# Substitutions in an antibody Fv against an HTH luxR-type domain

The target is an HTH luxR-type domain-containing protein from Enterobacterales.

Target sequence: MGGNMDKFKEKNPLSLRERQVLRMLAQGDEYSQISHNLNISINTVKFHVKNIKHKIQARNTNHAIHIANRNEII

Starting Fv, with heavy chain (HC) and light chain (LC) each numbered sequentially: VH: EVQLVQSGAEVKKPGESLKISCKGSGYTFTDYAIGWVRQMPGKGLEWMGIIILLINLIRYSPSFQGQVTISADKSITTAYLQWSSLKASDTAMYYCARGSLPDTDILGYWGQGTLVTVSS VL: DIVMTQTPLSSPVTLGQPASISCRSSQSLLDDFGDNSLSWLQQRPGQPPRLLIYKASDRASGVPDRFSGSGAGTDFTLKISRVEAEDVGVYYCMQDLYPPYTFGGGTKVEIK

Here is the predicted structure of the unmutated complex.
């Protein structure tokens, strides 16, 4: 009687990189740490955050984390 | 040079369909979002929605959701705004605008506008 | 929706004198990165809008330094230090913090 959780995975609107960024934000990492750990510029991190917020219709990072946890996106 | 060139003015009757265009040049088209803005005669600016080409995402203002269709054809670097059935209240100037930076939706580059007149 | 309120509605100014335009938002425009998501646009008569200022205070390319933006959070100001004839037009503030993006009602700057 399993399987319903895999539907959300298949409908996940976030790219792999976007999920990585959002997971790090959810764990309290600062944008500079994300930039360093993923070897991308701060502007690229901001670009991912902007796209995440558009994709899941979040108002800010904390709202994005809430939506993502509630819907098992991350 | 970044340019957004819009299709010419339109005179239409209520109930007719219309698709207006916005052709981008001088930059990598898919790297930037395209927004649409309405300006009714003698009035201010209204944000209608945005197409984010890199992620194939469209967001509408609630006031325009279901009233218009935003789309694009990447192969000819062109964005579109479309009505299935025009109303007299759709009479306005319509602008397309491109973002200034990839990480913001700031409207930094503007098309010349397309005047749409809808009357009996 | 974030409401943007501009004052004044009309600003008649003597040529060479300063002009000041206020924009207030119904909620803070501070984003996740510490930037204010507020832009100023100029619309000259018969022309499309033109970006002047973004992130509250950053001047867009090609914009003269007599234009300056200031403010944070909910209160923002556009200043023109010495109004020139070419500055006649309507000025709009805009927020891009989150959709729907919204504009102020506009301020008409004119020479008296």

All structures here are computed, and every verdict rests on a predicted interface rather than a measured affinity.

## HC Arg59 to His and LC Asp32 to Pro

Problem: What happens when Arg59 in CDR-H2 becomes histidine and Asp32 in CDR-L1 becomes proline?

Solution: Predicted affinity falls sharply, so the starting design remains the current lead. HC Arg59 hydrogen-bonds to the backbone of target His54 and rests against target Gln57. LC Asp32 forms a salt bridge with target Lys53 and hydrogen bonds with target Thr61, which proline's side chain cannot reproduce. The variant has no reliable pose, and neither substitution can be blamed alone.

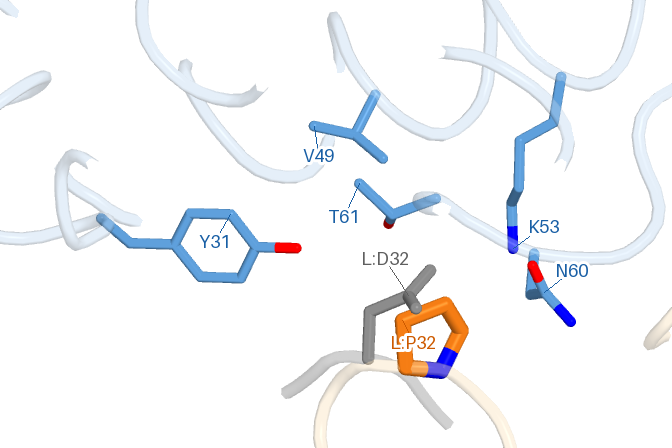
LC Asp32 to Pro, with the old side chain gray, the new one orange, and target Tyr31, Lys53, Asn60 and Thr61 blue. Each close-up shows one of several predicted models, with close polar atoms joined by dashes; the description keeps to bonds found in a majority of the models.

## HC Leu54 to Pro

Problem: How does proline fare in place of Leu54 in CDR-H2?

Solution: The variant is much less likely to bind, by the model. HC Leu54 lies against target Phe47, while the proline variant cannot be placed with confidence. Proline shortens the side chain's reach and restricts the backbone, which may not suit the loop with its present neighbours.

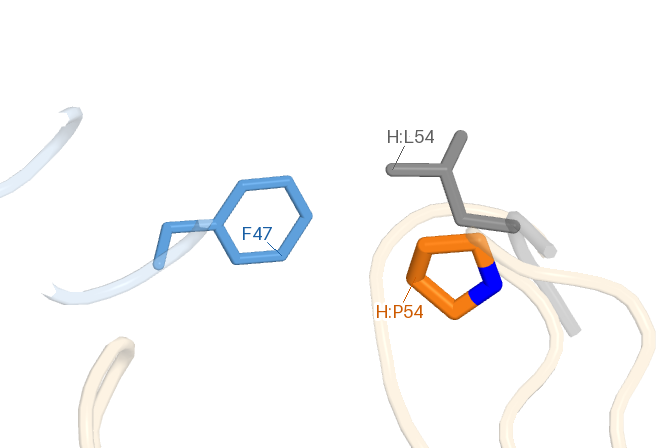
HC Leu54 to Pro beside target Phe47, overlaid on the earlier pose.

## HC Ile52 to Leu and HC Leu54 to Pro

Problem: What if the same proline comes with leucine at position 52 of that loop?

Solution: Predicted affinity rises, and this variant becomes the current lead. HC Leu52 contacts target His54 as isoleucine does, and HC Pro54 takes over the contact with target Phe47, although LC Pro99 loses touch with target His54.

Since proline alone fares badly, its effect depends on position 52. Leucine branches farther from the backbone than isoleucine and may give the loop room to accommodate it. The contacts themselves do not explain the gain, and Leu52 is not tested alone.

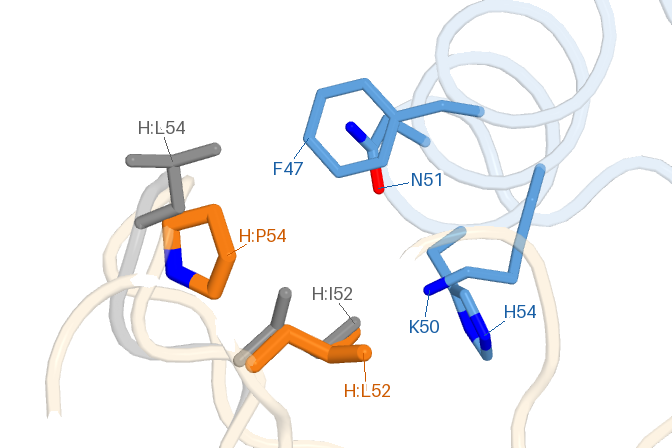
HC Ile52 to Leu and Leu54 to Pro near target Phe47, Lys50, Asn51 and His54.

## HC Arg59 to Thr and LC Phe33 to Met

Problem: What follows from threonine at HC 59 together with methionine at LC 33, in CDR-L1?

Solution: The modelled interface deteriorates severely. In the current lead, HC Arg59 hydrogen-bonds to target His54, and LC Phe33 nestles among target Tyr31, Lys46 and Val49. Threonine lacks arginine's reach and methionine lacks a flat ring, so either could explain why no convincing complex emerges.

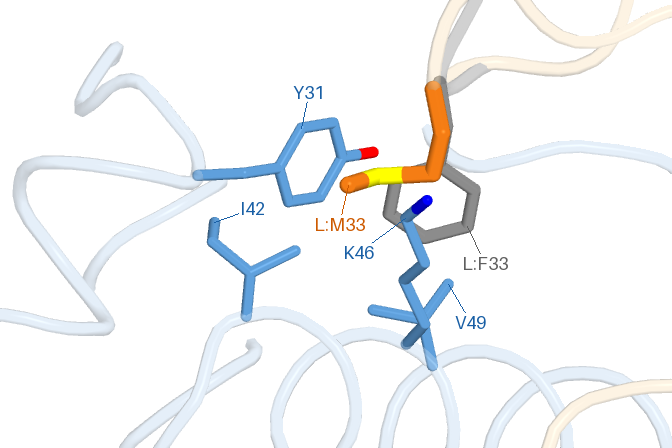
LC Phe33 to Met near target Tyr31, Ile42, Lys46 and Val49, overlaid on the earlier pose.

## HC Leu57 to Trp and LC Asp32 to Ile

Problem: How does the design respond to tryptophan in CDR-H2 and isoleucine in CDR-L1?

Solution: Computed binding goes down steeply, leaving the pose uncertain. HC Leu57 sits against target His54 and Lys55, where tryptophan may be too bulky. Isoleucine cannot supply the salt bridge and hydrogen bonds of LC Asp32. The two effects cannot be separated here.

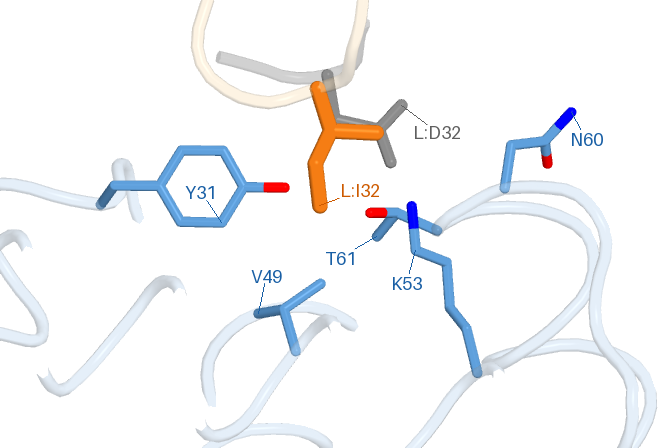
LC Asp32 to Ile near target Tyr31, Lys53 and Thr61, overlaid on the earlier pose.

## LC Asp32 to Leu and LC Phe33 to Asp

Problem: What happens if CDR-L1 carries its aspartate one position later, with leucine in the vacated place?

Solution: This variant is far inferior by the score and has no dependable pose. The substitutions take the carboxylate from beside target Lys53 and Thr61, and the ring from beside target Tyr31 and Val49. Net charge is unchanged, which suggests that the placement of charged and nonpolar groups matters.

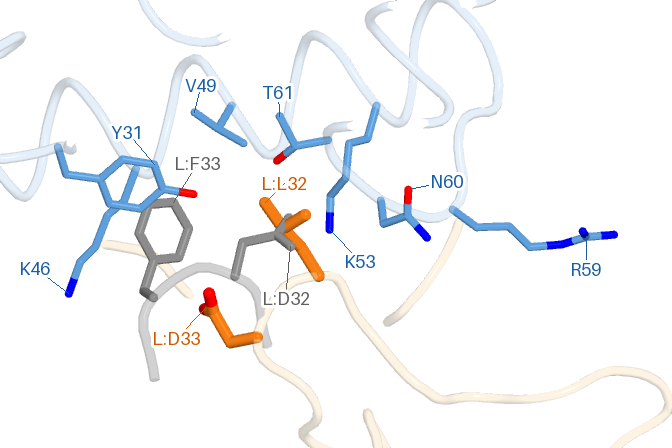
LC Asp32 to Leu and Phe33 to Asp near target Tyr31, Lys46, Val49, Lys53 and Thr61.

## HC Asp103 to Glu

Problem: What does lengthening this acidic side chain in CDR-H3 by one methylene do?

Solution: The modelled interface improves greatly, and the variant becomes the current lead, carrying HC Leu52, Pro54 and Glu103. Aspartate contacts target Lys46 and Phe47; glutamate keeps both and also reaches target Asn43. The added length probably fits this stretch of helix better while keeping a negative charge near the lysine, although no salt bridge is seen.

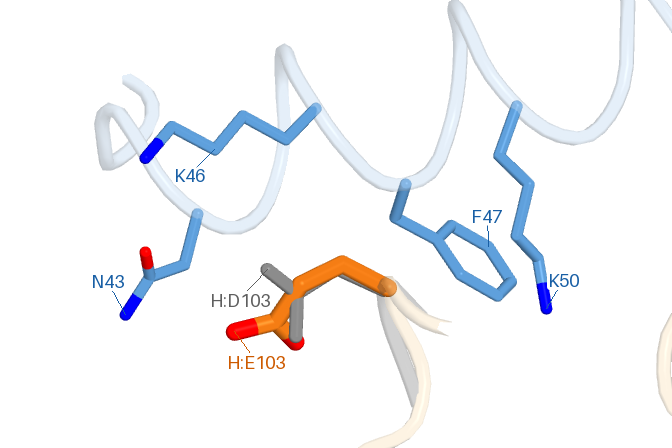
HC Asp103 to Glu with target Asn43, Lys46, Phe47 and Lys50.

## LC Phe33 to Val

Problem: How does valine compare with phenylalanine at this CDR-L1 position?

Solution: Predicted affinity falls a long way, and the model finds no trustworthy placement. LC Phe33 spans target Tyr31, Lys46 and Val49. Valine is also nonpolar but probably too short to cover that patch, so hydrophobicity alone appears insufficient.

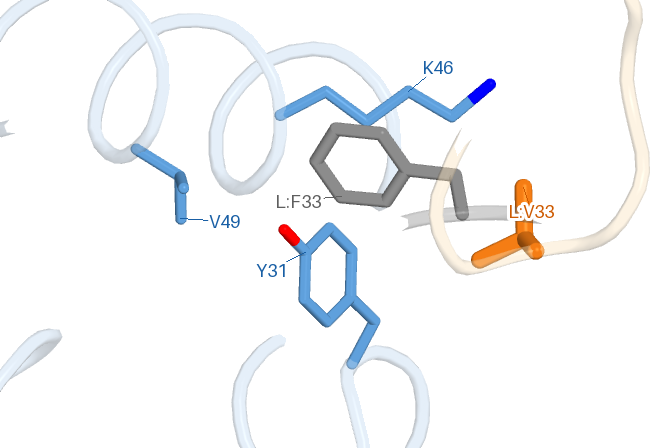
LC Phe33 to Val with target Tyr31, Lys46 and Val49.

## HC Arg59 to Lys

Problem: What comes of exchanging one positive side chain for another in CDR-H2?

Solution: By the model, binding becomes much less likely. Arginine hydrogen-bonds to target His54 and touches target Gln57. Lysine still leans on His54, but bonds to target Asn51 instead and leaves Gln57. With charge preserved, the difference plausibly lies in the reach and geometry of arginine's guanidinium group.

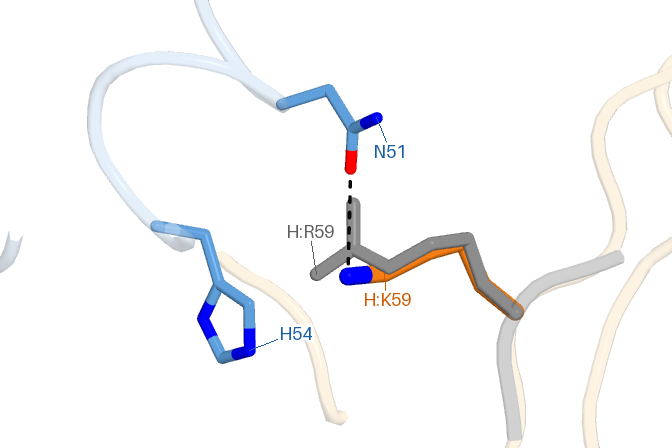
HC Arg59 to Lys near target Asn51 and His54, with the earlier binder overlaid on the new pose.

## HC Arg59 to Tyr

Problem: And how does tyrosine fare at the same position?

Solution: It is far inferior to arginine by the score. Tyrosine can donate a hydrogen bond, but its rigid ring may be unable to follow arginine's path to target His54 and Gln57. No reliable pose is available to check this.

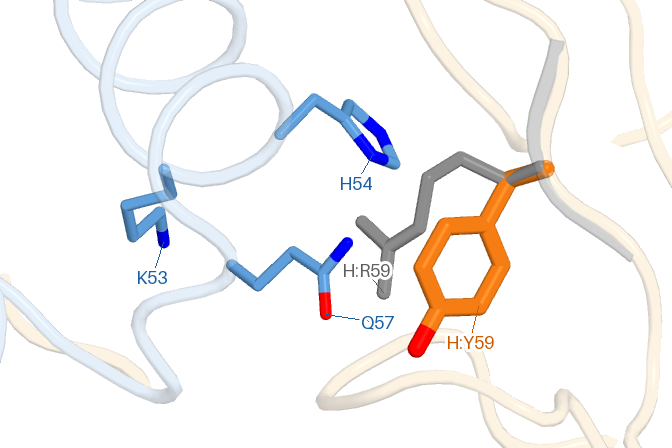
HC Arg59 to Tyr near target Lys53, His54 and Gln57, overlaid on the earlier pose.

## HC Asp105 to Trp

Problem: What is the effect of a large aromatic residue at position 105 of CDR-H3?

Solution: Computed binding goes down heavily, with no well-defined complex. HC Asp105 makes a salt bridge to target Lys50 and a hydrogen bond to target His54. Tryptophan removes the carboxylate behind both and adds bulk that may not fit.

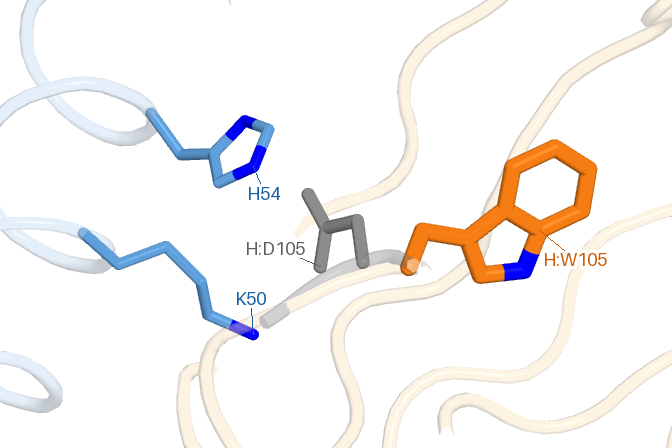
HC Asp105 to Trp near target Lys50 and His54, overlaid on the earlier pose.

## LC Phe33 to Asp and LC Pro99 to Glu

Problem: How do two added acids, in CDR-L1 and CDR-L3, fare against this lysine-rich site?

Solution: The modelled interface deteriorates badly, and the pose becomes unreliable. In the current lead, LC Phe33 covers the patch around target Tyr31, and LC Pro99 again touches target His54. Complementary charge seems a poor exchange for that packing, though each substitution's share is unknown.

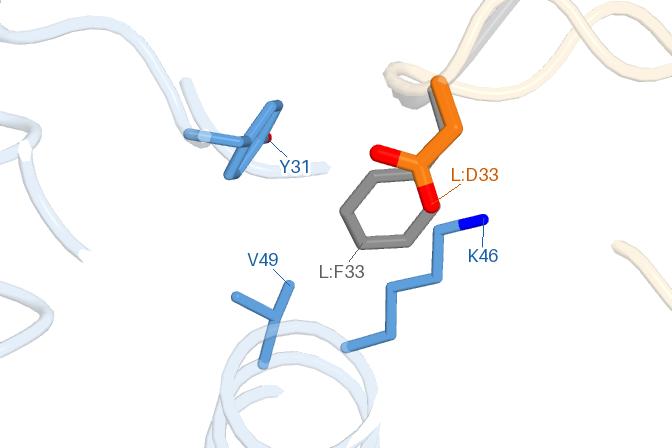
LC Phe33 to Asp near target Tyr31, Lys46 and Val49, overlaid on the earlier pose.

## LC Tyr101 to Phe

Problem: What happens when this CDR-L3 tyrosine gives up its hydroxyl?

Solution: Predicted affinity falls sharply, and the variant cannot be placed reliably. LC Tyr101 only grazes target His54, so its target contacts do not explain the result. The hydroxyl might support the antibody's own loops, but that is conjecture.

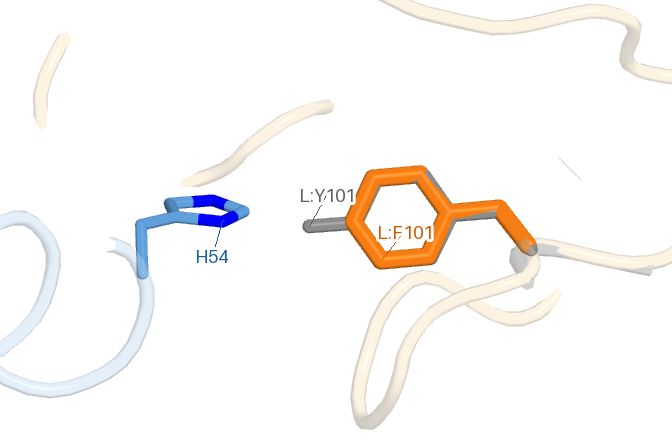
LC Tyr101 to Phe beside target His54, overlaid on the earlier pose.

## HC Ile55 to His and LC Phe33 to Val

Problem: What results from pairing histidine in CDR-H2 with valine in CDR-L1?

Solution: The pair is much less likely to bind, by the model. HC Ile55 rests on target Asn51 and Lys55, whereas histidine merely brushes that lysine. LC Val33 keeps target Tyr31 but misses Lys46 and Val49, and HC Pro54 parts from target Phe47. Valine is already costly alone, so histidine's contribution is unclear.

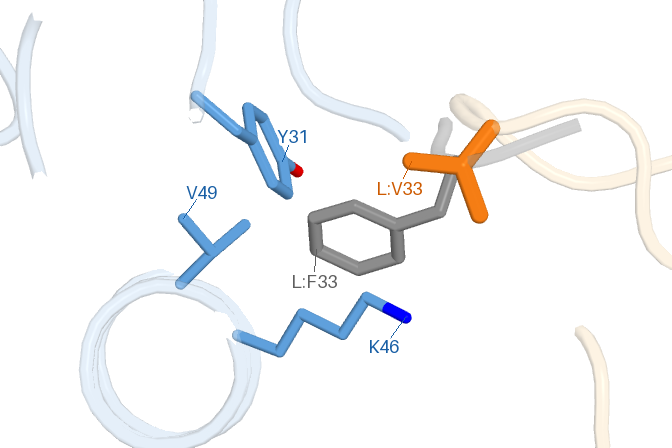
LC Phe33 to Val alongside target Tyr31, Lys46 and Val49.

## HC Asp105 to Val

Problem: How does a nonpolar residue close to aspartate's size behave at HC 105?

Solution: The score puts it far below the current lead, without a credible pose. Valine cannot form aspartate's polar bonds with target Lys50 and His54. Since small and large replacements both fare badly, loss of the carboxylate is a likelier common cause than crowding.

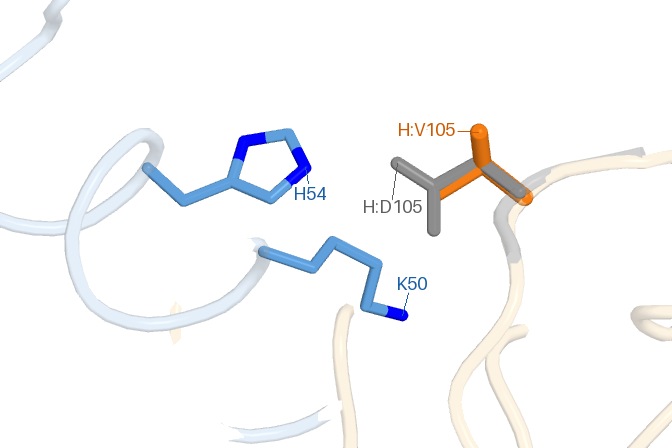
HC Asp105 to Val near target Lys50 and His54, overlaid on the earlier pose.

## HC Glu103 to Tyr

Problem: What does an aromatic ring do at HC 103, next to target Phe47?

Solution: Computed binding goes down markedly, and no clear pose remains. Glutamate fits against target Asn43, Lys46 and Phe47. Tyrosine is longer, but also bulky and neutral, so the position seems to favor reach combined with flexibility or negative charge.

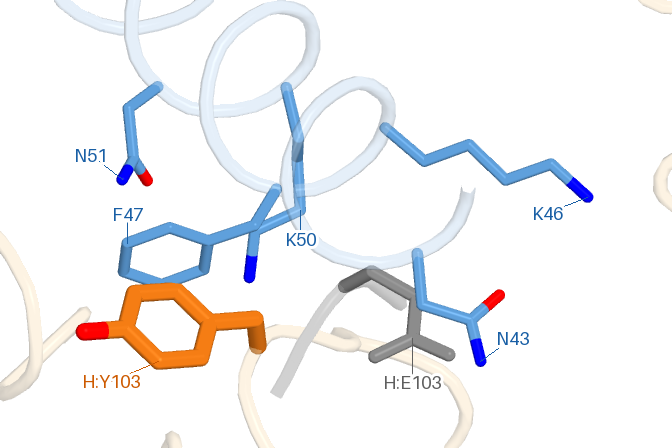
HC Glu103 to Tyr near target Asn43, Lys46 and Phe47, overlaid on the earlier pose.

## HC Ile55 to Lys

Problem: What happens when this CDR-H2 isoleucine becomes a positively charged lysine?

Solution: The modelled interface deteriorates greatly. Isoleucine's contacts with target Asn51 and Lys55 vanish, and the new lysine finds no steady partner, perhaps because target Lys55 repels it. HC Pro54 also loses target Phe47. HC Arg59 gains packing against target His54, and LC Lys55 no longer sits close to the like charge of target Lys46, but these changes do not compensate.

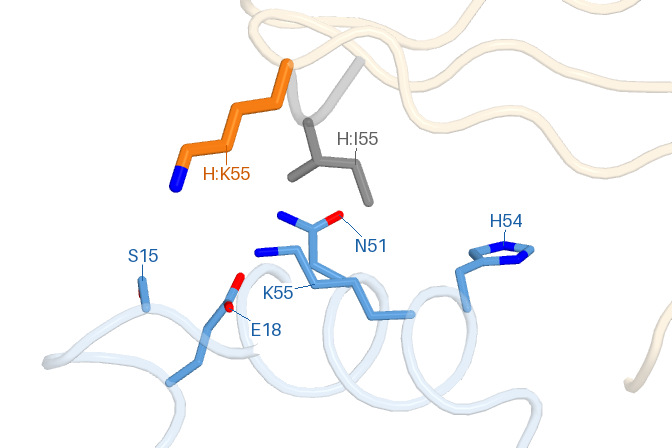
HC Ile55 to Lys with target Ser15, Glu18, Asn51, His54 and Lys55.

## The resulting design and what the target favors

The best design carries HC Ile52 to Leu, Leu54 to Pro and Asp103 to Glu, with the LC unchanged. Its interface is confidently modelled, and its predicted affinity is far above that of the start.

Final sequences: VH: EVQLVQSGAEVKKPGESLKISCKGSGYTFTDYAIGWVRQMPGKGLEWMGIILLPINLIRYSPSFQGQVTISADKSITTAYLQWSSLKASDTAMYYCARGSLPETDILGYWGQGTLVTVSS VL: DIVMTQTPLSSPVTLGQPASISCRSSQSLLDDFGDNSLSWLQQRPGQPPRLLIYKASDRASGVPDRFSGSGAGTDFTLKISRVEAEDVGVYYCMQDLYPPYTFGGGTKVEIK

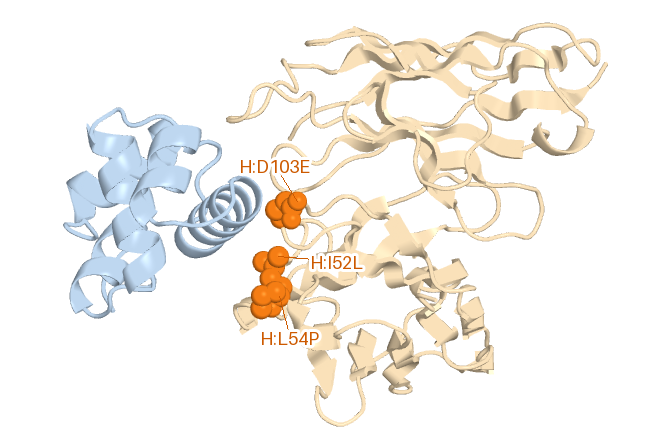
The final complex, with the target pale blue, the binder pale orange and the substituted side chains as orange spheres.

The predictions favor precisely placed polar groups: glutamate at HC 103 reaching target Asn43, aspartate at HC 105 engaging target Lys50 and His54, and arginine at HC 59 meeting target His54 and Gln57. Aspartate at LC 32 also looks worth keeping for its bonds to target Lys53 and Thr61, although it is never changed alone.

Around these, the model favors nonpolar packing. LC Phe33 provides a broad ring for target Tyr31, Lys46 and Val49, while HC Ile55 and Leu57 cover the helix around target Lys55. HC Pro54 suits target Phe47 when accompanied by HC Leu52, so neighbouring substitutions are best judged together.

The predictions argue against removing the interface acids, shrinking LC Phe33 or placing a positive charge at HC 55. Even conservative exchanges need checking, since HC Arg59 to Lys and LC Tyr101 to Phe both sharply lower predicted affinity.